The target is a plasmid stabilization protein from Elstera cyanobacteriorum.

Target sequence: MGLAHRLLIRPVAETDLATLGDYLAARYGETVALGALSKIEHVAALITETPQLGRSLDEILQGIRCFPCGPSLIFYQVTDTAVDIVRVLDARRDWIKLLLSAL

Starting minibinder sequence: MKLLIKKADRVWDAYVALVRNPGDEDVRQRFLDALSEFQAELERLGPATSEMQKYIEAYNLRKEFGEEIMA

Predicted structure:
């Protein structure tokens, strides 16, 4: 068995990525948007290979880890079999509030 | 490995602060210091294991992103 974890992306995180892509394309053009999304994909692959690389944020929300990619923060959880991307949020926003808004 | 991970966490904390306040001189210096402390711990640990290589790759990404922000 060569792989330790699968990469899963929650629907809300897929929406986060789509929103980011649309925002960047509208403001800076499609090349910038695709580049940013490609960097996020690369970081997600790194996280999947070594899930412990992200900072533990248990003090904010139990089981959450975070890894940055440019101005974006990739929030994820780790199970025995998967890395599950929960949200992708801009570091300059109130991301603590946004993470906790799910209650 | 515990100390290396602690240094990596400090780089992350400093990186987030840098994204939020890229022109603040104290914030810039804290990021550079965190990078330097992580690199020093890598050098102390000696030849890189495969686990360490993943942290090194993550460090290089954060360094690169931070340099772009500070430029």
């Amino acid at each position: 068995m060569g792989l330790a974890h699968r990469l899963l992306i929650r629907p809300v995180a897929e929406t986060d990525l789509a929103t980011l892509g649309d925002y960047l394309a509208a403001r800076y053009g499609e090349t910038v948007a695709l580049g940013a999304l490609s960097k996020i994909e690369h970081v997600a692959a790194l996280i999947t290979e070594t899930p412990q690389l992200g900072r533990s944020l248990d003090e904010i929300l139990q089981g959450i880890r975070c890894f940055p990619c440019g101005p974006s923060l990739i929030f994820y959880q780790v199970t025995d079999t998967a890395v599950d991307i929960v949200r992708v949020l801009d570091a300059r926003r109130d991301w603590i509030k946004l993470l906790l808004s799910a209650l | 490995m515990k100390l290396l991970i602690k240094k990596a966490d400090r780089v992350w904390d400093a990186y987030v602060a840098l994204v939020r306040n890229p022109g603040d001189e104290d914030v810039r210096q804290r990021f550079l210091d965190a990078l330097s402390e992580f690199q020093a711990e890598l050098e102390r640990l000696g030849p890189a294991t495969s686990e360490m290589q993943k942290y090194i790759e993550a460090y290089n990404l954060r360094k690169e992103f931070g340099e772009e922000i500070m430029a």

All structures and effects on binding described here are computed rather than measured, and they may be mistaken.

## Trial 1: Y55N/E68V

Following Y55N/E68V, the binder is predicted to hold the target less tightly. In the starting design, Y55 in the binder's third helix rests against target L53, while binder E68 only grazes target K39. The variant cannot be placed reliably on the target, so its contacts are unknown. Losing an aromatic ring beside a leucine or an acid near a lysine could each be costly. The starting design remains the running best.

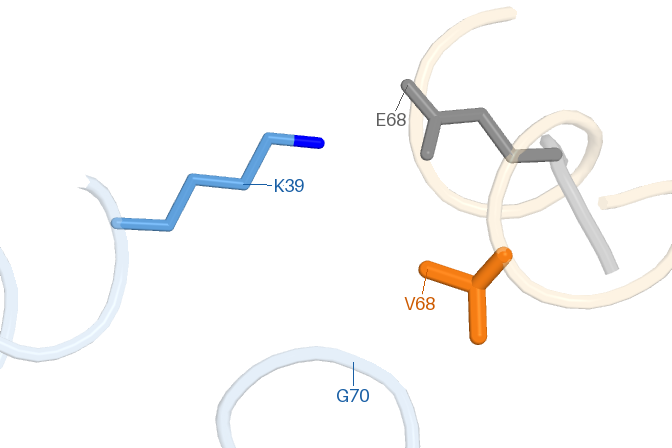
E68V near target K39 and G70, with the variant laid onto the earlier design's pose, the old side chain in gray, the new one in orange and target residues in blue. Here and below, any dashes link polar atoms that lie close in one sampled model; the text follows the consensus of the predictions, so the two can differ.

## Trial 2: S50K

In essence, S50K pushes predicted binding downward. Binder S50, in the third helix, has no persistent partner on the target, and the lysine variant again yields no dependable binding mode. The contacts do not explain the decline, and the replacement is dropped.

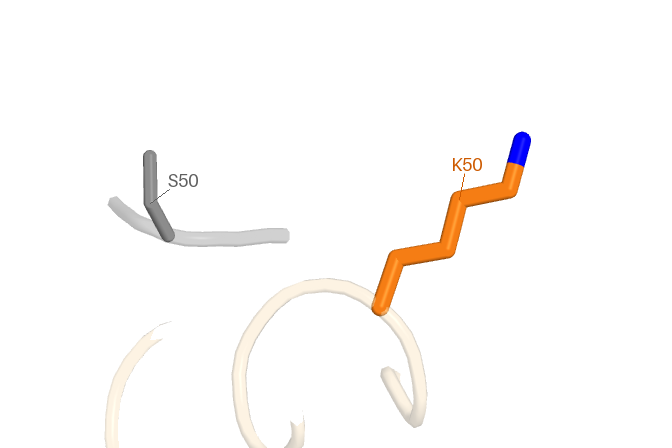
S50K, with the variant laid onto the earlier design's pose and no target residue close enough to be drawn.

## Trial 3: V16I/R62M

The model indicates that V16I/R62M greatly strengthens the interface. In the binder's first helix, V16 only brushes target L73 and W95, whereas the longer isoleucine settles against L73. In the third helix, R62 lies against target F67, and methionine meets both F67 and P68. Binder L61 loses touch with target H42.

Both replacements plausibly suit this nonpolar surface, one by extending a side chain and the other by removing a charge, but their shares of the gain cannot be separated. The variant becomes the running best.

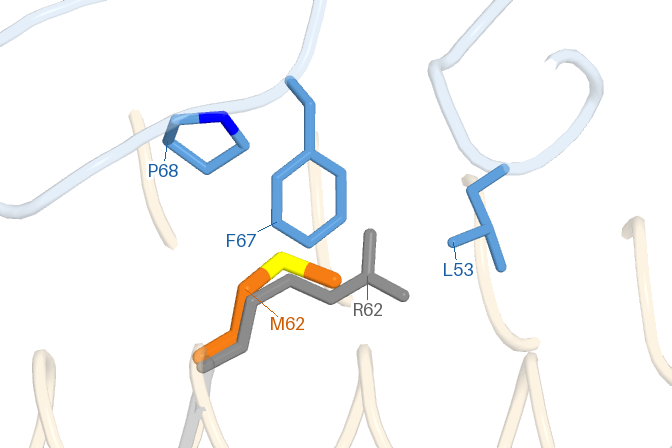
R62M beside target L53, F67 and P68.

## Trial 4: Y55F/F65L

It would seem that Y55F/F65L leaves predicted affinity lower. Binder Y55 touches target L53 and hydrogen-bonds to the backbone of target Q52; phenylalanine, lacking the hydroxyl, simply leans on Q52. Farther along the third helix, F65 covers target C69 and G70, but leucine reaches only C69. Either loss could contribute, and the pair is not kept.

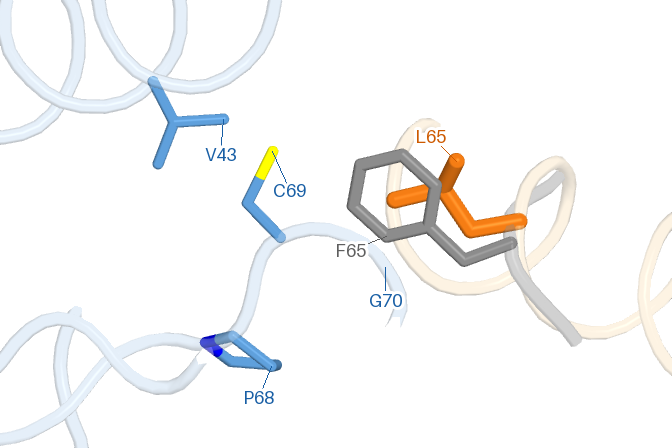
F65L with target V43, P68, C69 and G70.

## Trial 5: V19S

Following V19S, the binder is expected to bind less tightly. V19, in the binder's first helix, nestles among target P71, A91 and R92. Serine makes only glancing contact with target G70, A91 and R92. Elsewhere, binder R20 gains contact with target A91, while binder A58 parts from target L53. A small polar group probably fills this site less well than valine's methyl groups do, and valine stays.

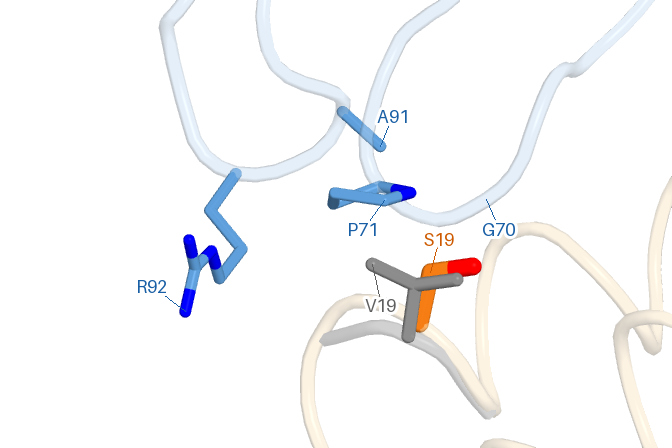
V19S among target G70, P71, A91 and R92.

## Trial 6: V19G

Put simply, V19G moves computed binding downward. Of valine's partners on the target, P71, A91 and R92, glycine retains just a faint touch on R92. Binder W12 also loses contact with target W95. Glycine may destabilize the helix, but the similar result with serine suggests that missing nonpolar bulk is the common cause. The running best is unchanged.

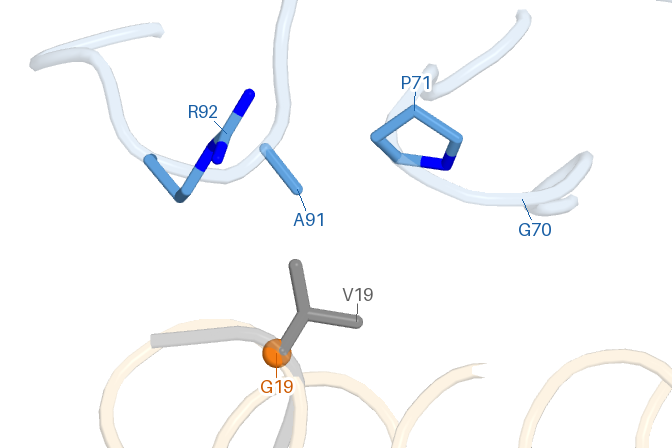
V19G among target G70, P71, A91 and R92.

## Trial 7: Y55F

According to the model, Y55F leaves the interface about as strong as that of the running best. The binder's hydrogen bond to the target Q52 backbone disappears, but the ring still rests on target L53. The hydroxyl therefore appears dispensable, which points to F65L as the likelier cause of the decline in trial 4. With no gain, tyrosine is retained.

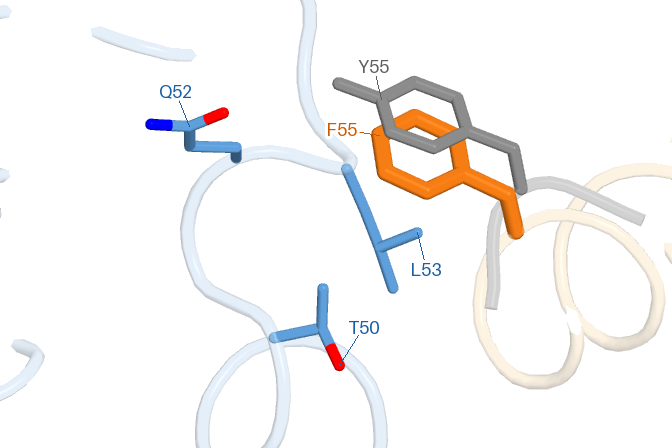
Y55F beside target T50, Q52 and L53.

## Trial 8: W12I

W12I would seem to leave predicted affinity much higher. W12, in the binder's first helix, spreads across target R55, L57, C66, P68 and W95 and hydrogen-bonds to the C66 backbone. Isoleucine keeps R55 and P68 and trades the rest for target G54 and F67. Binder D13 now lies against target R55, binder I16 reaches target W95, and binder E57 hydrogen-bonds to target H42, although binder F65 leaves target C69.

A compact, branched side chain may let the helix seat more closely, which would show that fit matters more here than breadth of contact. W12I joins the running best.

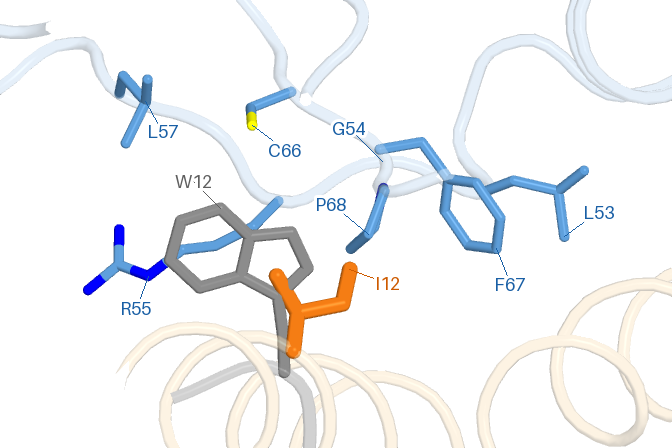
W12I with target G54, R55, L57, C66, F67 and P68.

## Trial 9: S50K

Following S50K, this time on the improved background, the binder is predicted to bind about as tightly as the running best. Neither serine nor lysine engages the target consistently. The penalty seen in trial 2 thus seems to depend on the rest of the design, and the contacts do not show why. Serine is retained.

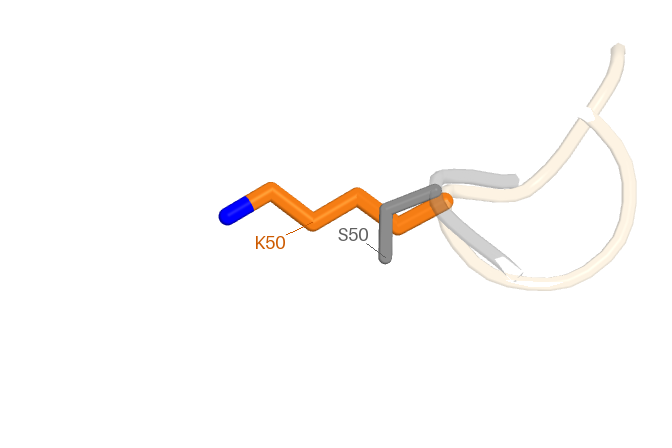
S50K, with no target residue near enough to be shown.

## Trial 10: K54F

On balance, K54F moves predicted binding very little. K54, in the binder's third helix, forms a salt bridge with target E49 and touches target T50. Phenylalanine gives up the charge pairing and lies across target L46, E49 and T50.

Binder L61 gains contact with target H42, and binder F65 with target V43 and P68. Meanwhile, binder Y55 and Y59 lose their hydrogen bonds to the backbones of target Q52 and L53, respectively, and Y59 leaves target F67. Gains and losses apparently cancel, and lysine stays.

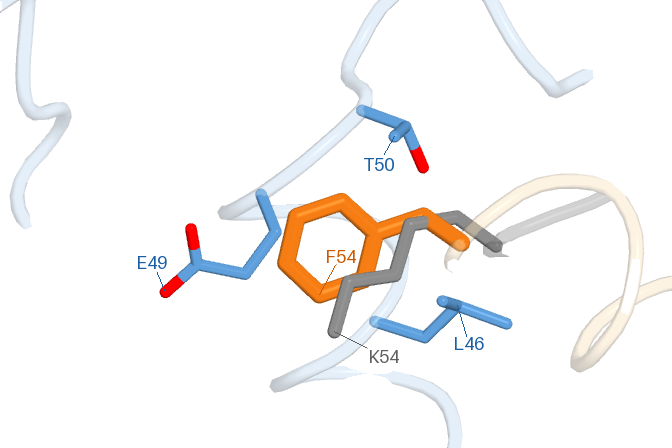
K54F with target L46, E49 and T50.

## Trial 11: F65I

The model suggests that F65I weakens the interface. In the running best, binder F65 lies against target G70 and P71, whereas isoleucine only skims G70. A new contact between binder Y55 and target T50 does not make up the difference. As with leucine earlier, a shorter aliphatic side chain seems unable to cover this loop as a flat ring does. The replacement is discarded.

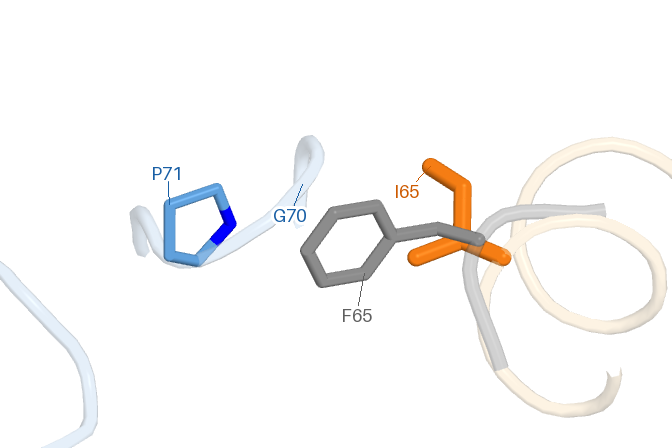
F65I beside target G70 and P71.

## Trial 12: I12F

It appears that I12F leaves computed affinity much lower. Phenylalanine keeps target R55 and P68 but exchanges G54 and F67 for C66, much as tryptophan did. Binder I16 loses target W95, binder E57 loses its hydrogen bond to target H42, and binder F65 shifts from target P71 to C69.

This largely undoes the changes of trial 8 and supports the inference that an aromatic ring at binder position 12 prevents close seating. Isoleucine is retained.

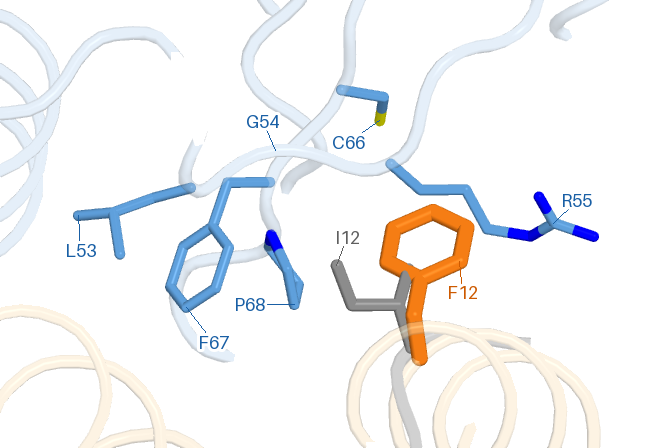
I12F with target G54, R55, C66, F67 and P68.

## Trial 13: I5R

Following I5R, the binder is predicted to bind more tightly. I5, early in the binder's first helix, has no lasting contact with the target, and arginine only brushes target Q52. Elsewhere, binder Y15 gains contact with target G70, binder K54 with target L46, and binder F65 with target V43. Binder Y55 and Y59 lose their hydrogen bonds to the target backbone, and Y59 leaves target F67.

Arginine may suit this peripheral position better or subtly shift the pose, but its own contact is too slight to explain the gain. I5R is carried forward into the running best.

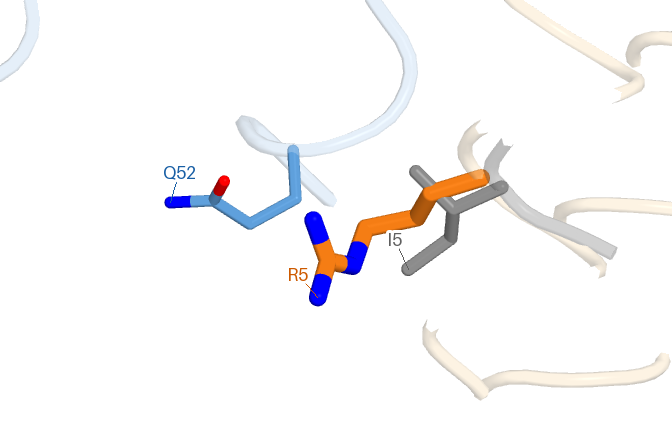
I5R near target Q52.

## Trial 14: I16V/M62R

In effect, I16V/M62R pushes predicted binding sharply downward. The pair restores the starting residues at both binder positions. Valine keeps target L73 but no longer reaches target W95, while arginine touches target F67 and P68 just as methionine does. Binder K54 also loses close contact with target L46 and E49, and binder F65 with target V43.

Shorter reach at position 16 or a charge against nonpolar surface at position 62 could be responsible. The result agrees with trial 3, again without separating the two, and I16 and M62 stay.

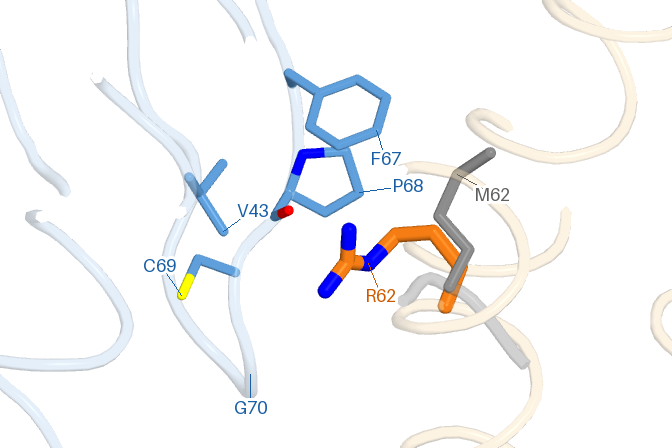
M62R with target V43, F67, P68, C69 and G70.

## Trial 15: Y55R/E57Q

By the model's estimate, Y55R/E57Q weakens the interface. Binder Y55 rests on target L53, but arginine makes only marginal contact with target Q52 and L53. Binder E57 hydrogen-bonds to target H42 and lies against target L46; glutamine loses the bond and scarcely meets L46. Binder F65 gains contact with target G70. The missing ring, the missing carboxylate or both may account for the decline, and neither replacement is kept.

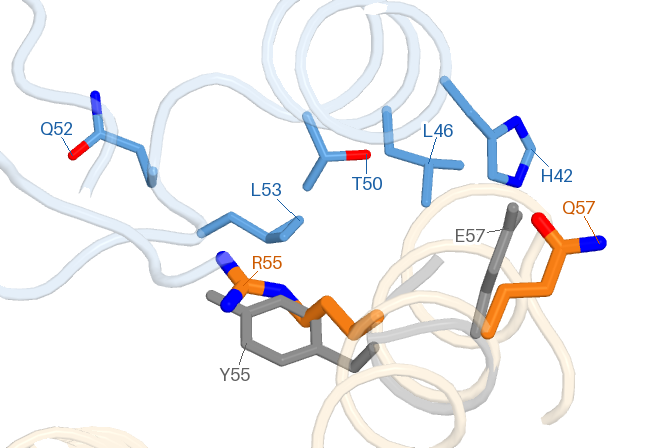
Y55R/E57Q with target H42, L46, T50, Q52 and L53.

## Trial 16: D13W/R20L

It would seem that D13W/R20L leaves expected affinity lower. In the binder's first helix, D13 forms a salt bridge with target R55, which tryptophan replaces with surface contact to target R55 and L57. Binder R20 hydrogen-bonds to the backbones of target A91 and R93; leucine cannot, and keeps only the contact with target R92.

Binder D9 gains a backbone hydrogen bond with target R55, and binder E51 and Y55 meet target T50, but binder Y15, I16 and V19 lose target G70, W95 and P71, respectively. Nonpolar bulk seems a poor substitute for these polar anchors, though neither replacement is tested alone. The pair is rejected.

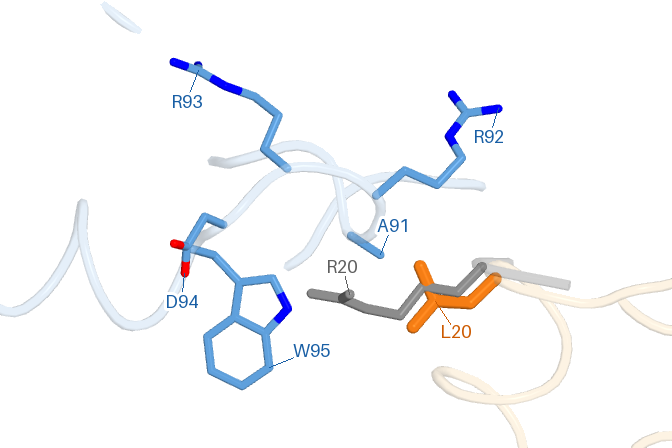
R20L with target A91, R92, R93, D94 and W95.

## The final design

The overall best is the design from trial 13, carrying I5R/W12I/V16I/R62M. It is predicted to bind far better than the starting design, and its interface is modelled with confidence.

Final sequence: MKLLRKKADRVIDAYIALVRNPGDEDVRQRFLDALSEFQAELERLGPATSEMQKYIEAYNLMKEFGEEIMA

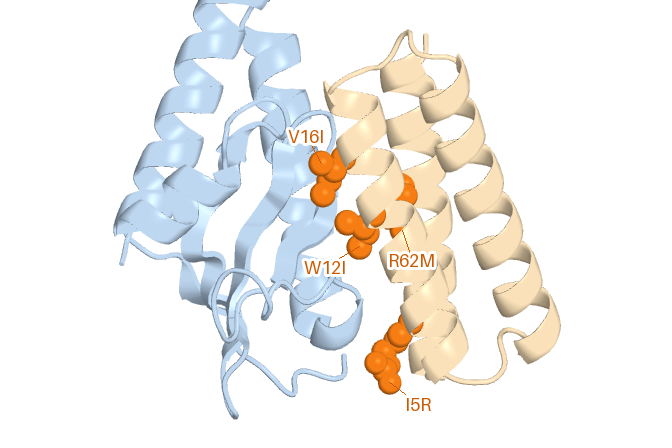
The final complex, with the target in pale blue, the binder in pale orange and side chains that differ from the start as orange spheres.

## What the target wants from a binder

The predictions favor a closely fitted nonpolar core formed by the binder's first and third helices. Position 12 does best with isoleucine against target G54, R55, F67 and P68. Isoleucine at 16, beside target L73 and W95, and methionine at 62, on target F67 and P68, are favored as a pair. Position 19 suits valine among target P71, A91 and R92, and position 65 suits phenylalanine near target P68 to P71. Binder Y15 and A58 also contribute contacts but were never varied.

Around this core, the favored design keeps binder D13 paired with target R55, binder R20 bonded to the backbone of target A91 and R93, binder E57 bonded to target H42, and a ring at position 55 on target L53. The evidence for these comes mainly from double replacements. Position 54 accepts lysine or phenylalanine, and arginine at 5 helps for unclear reasons.

The predictions argue against aromatic rings at 12, serine or glycine at 19, shorter aliphatic side chains at 65, and exchanging the polar anchors at 13 and 20 together for hydrophobic residues.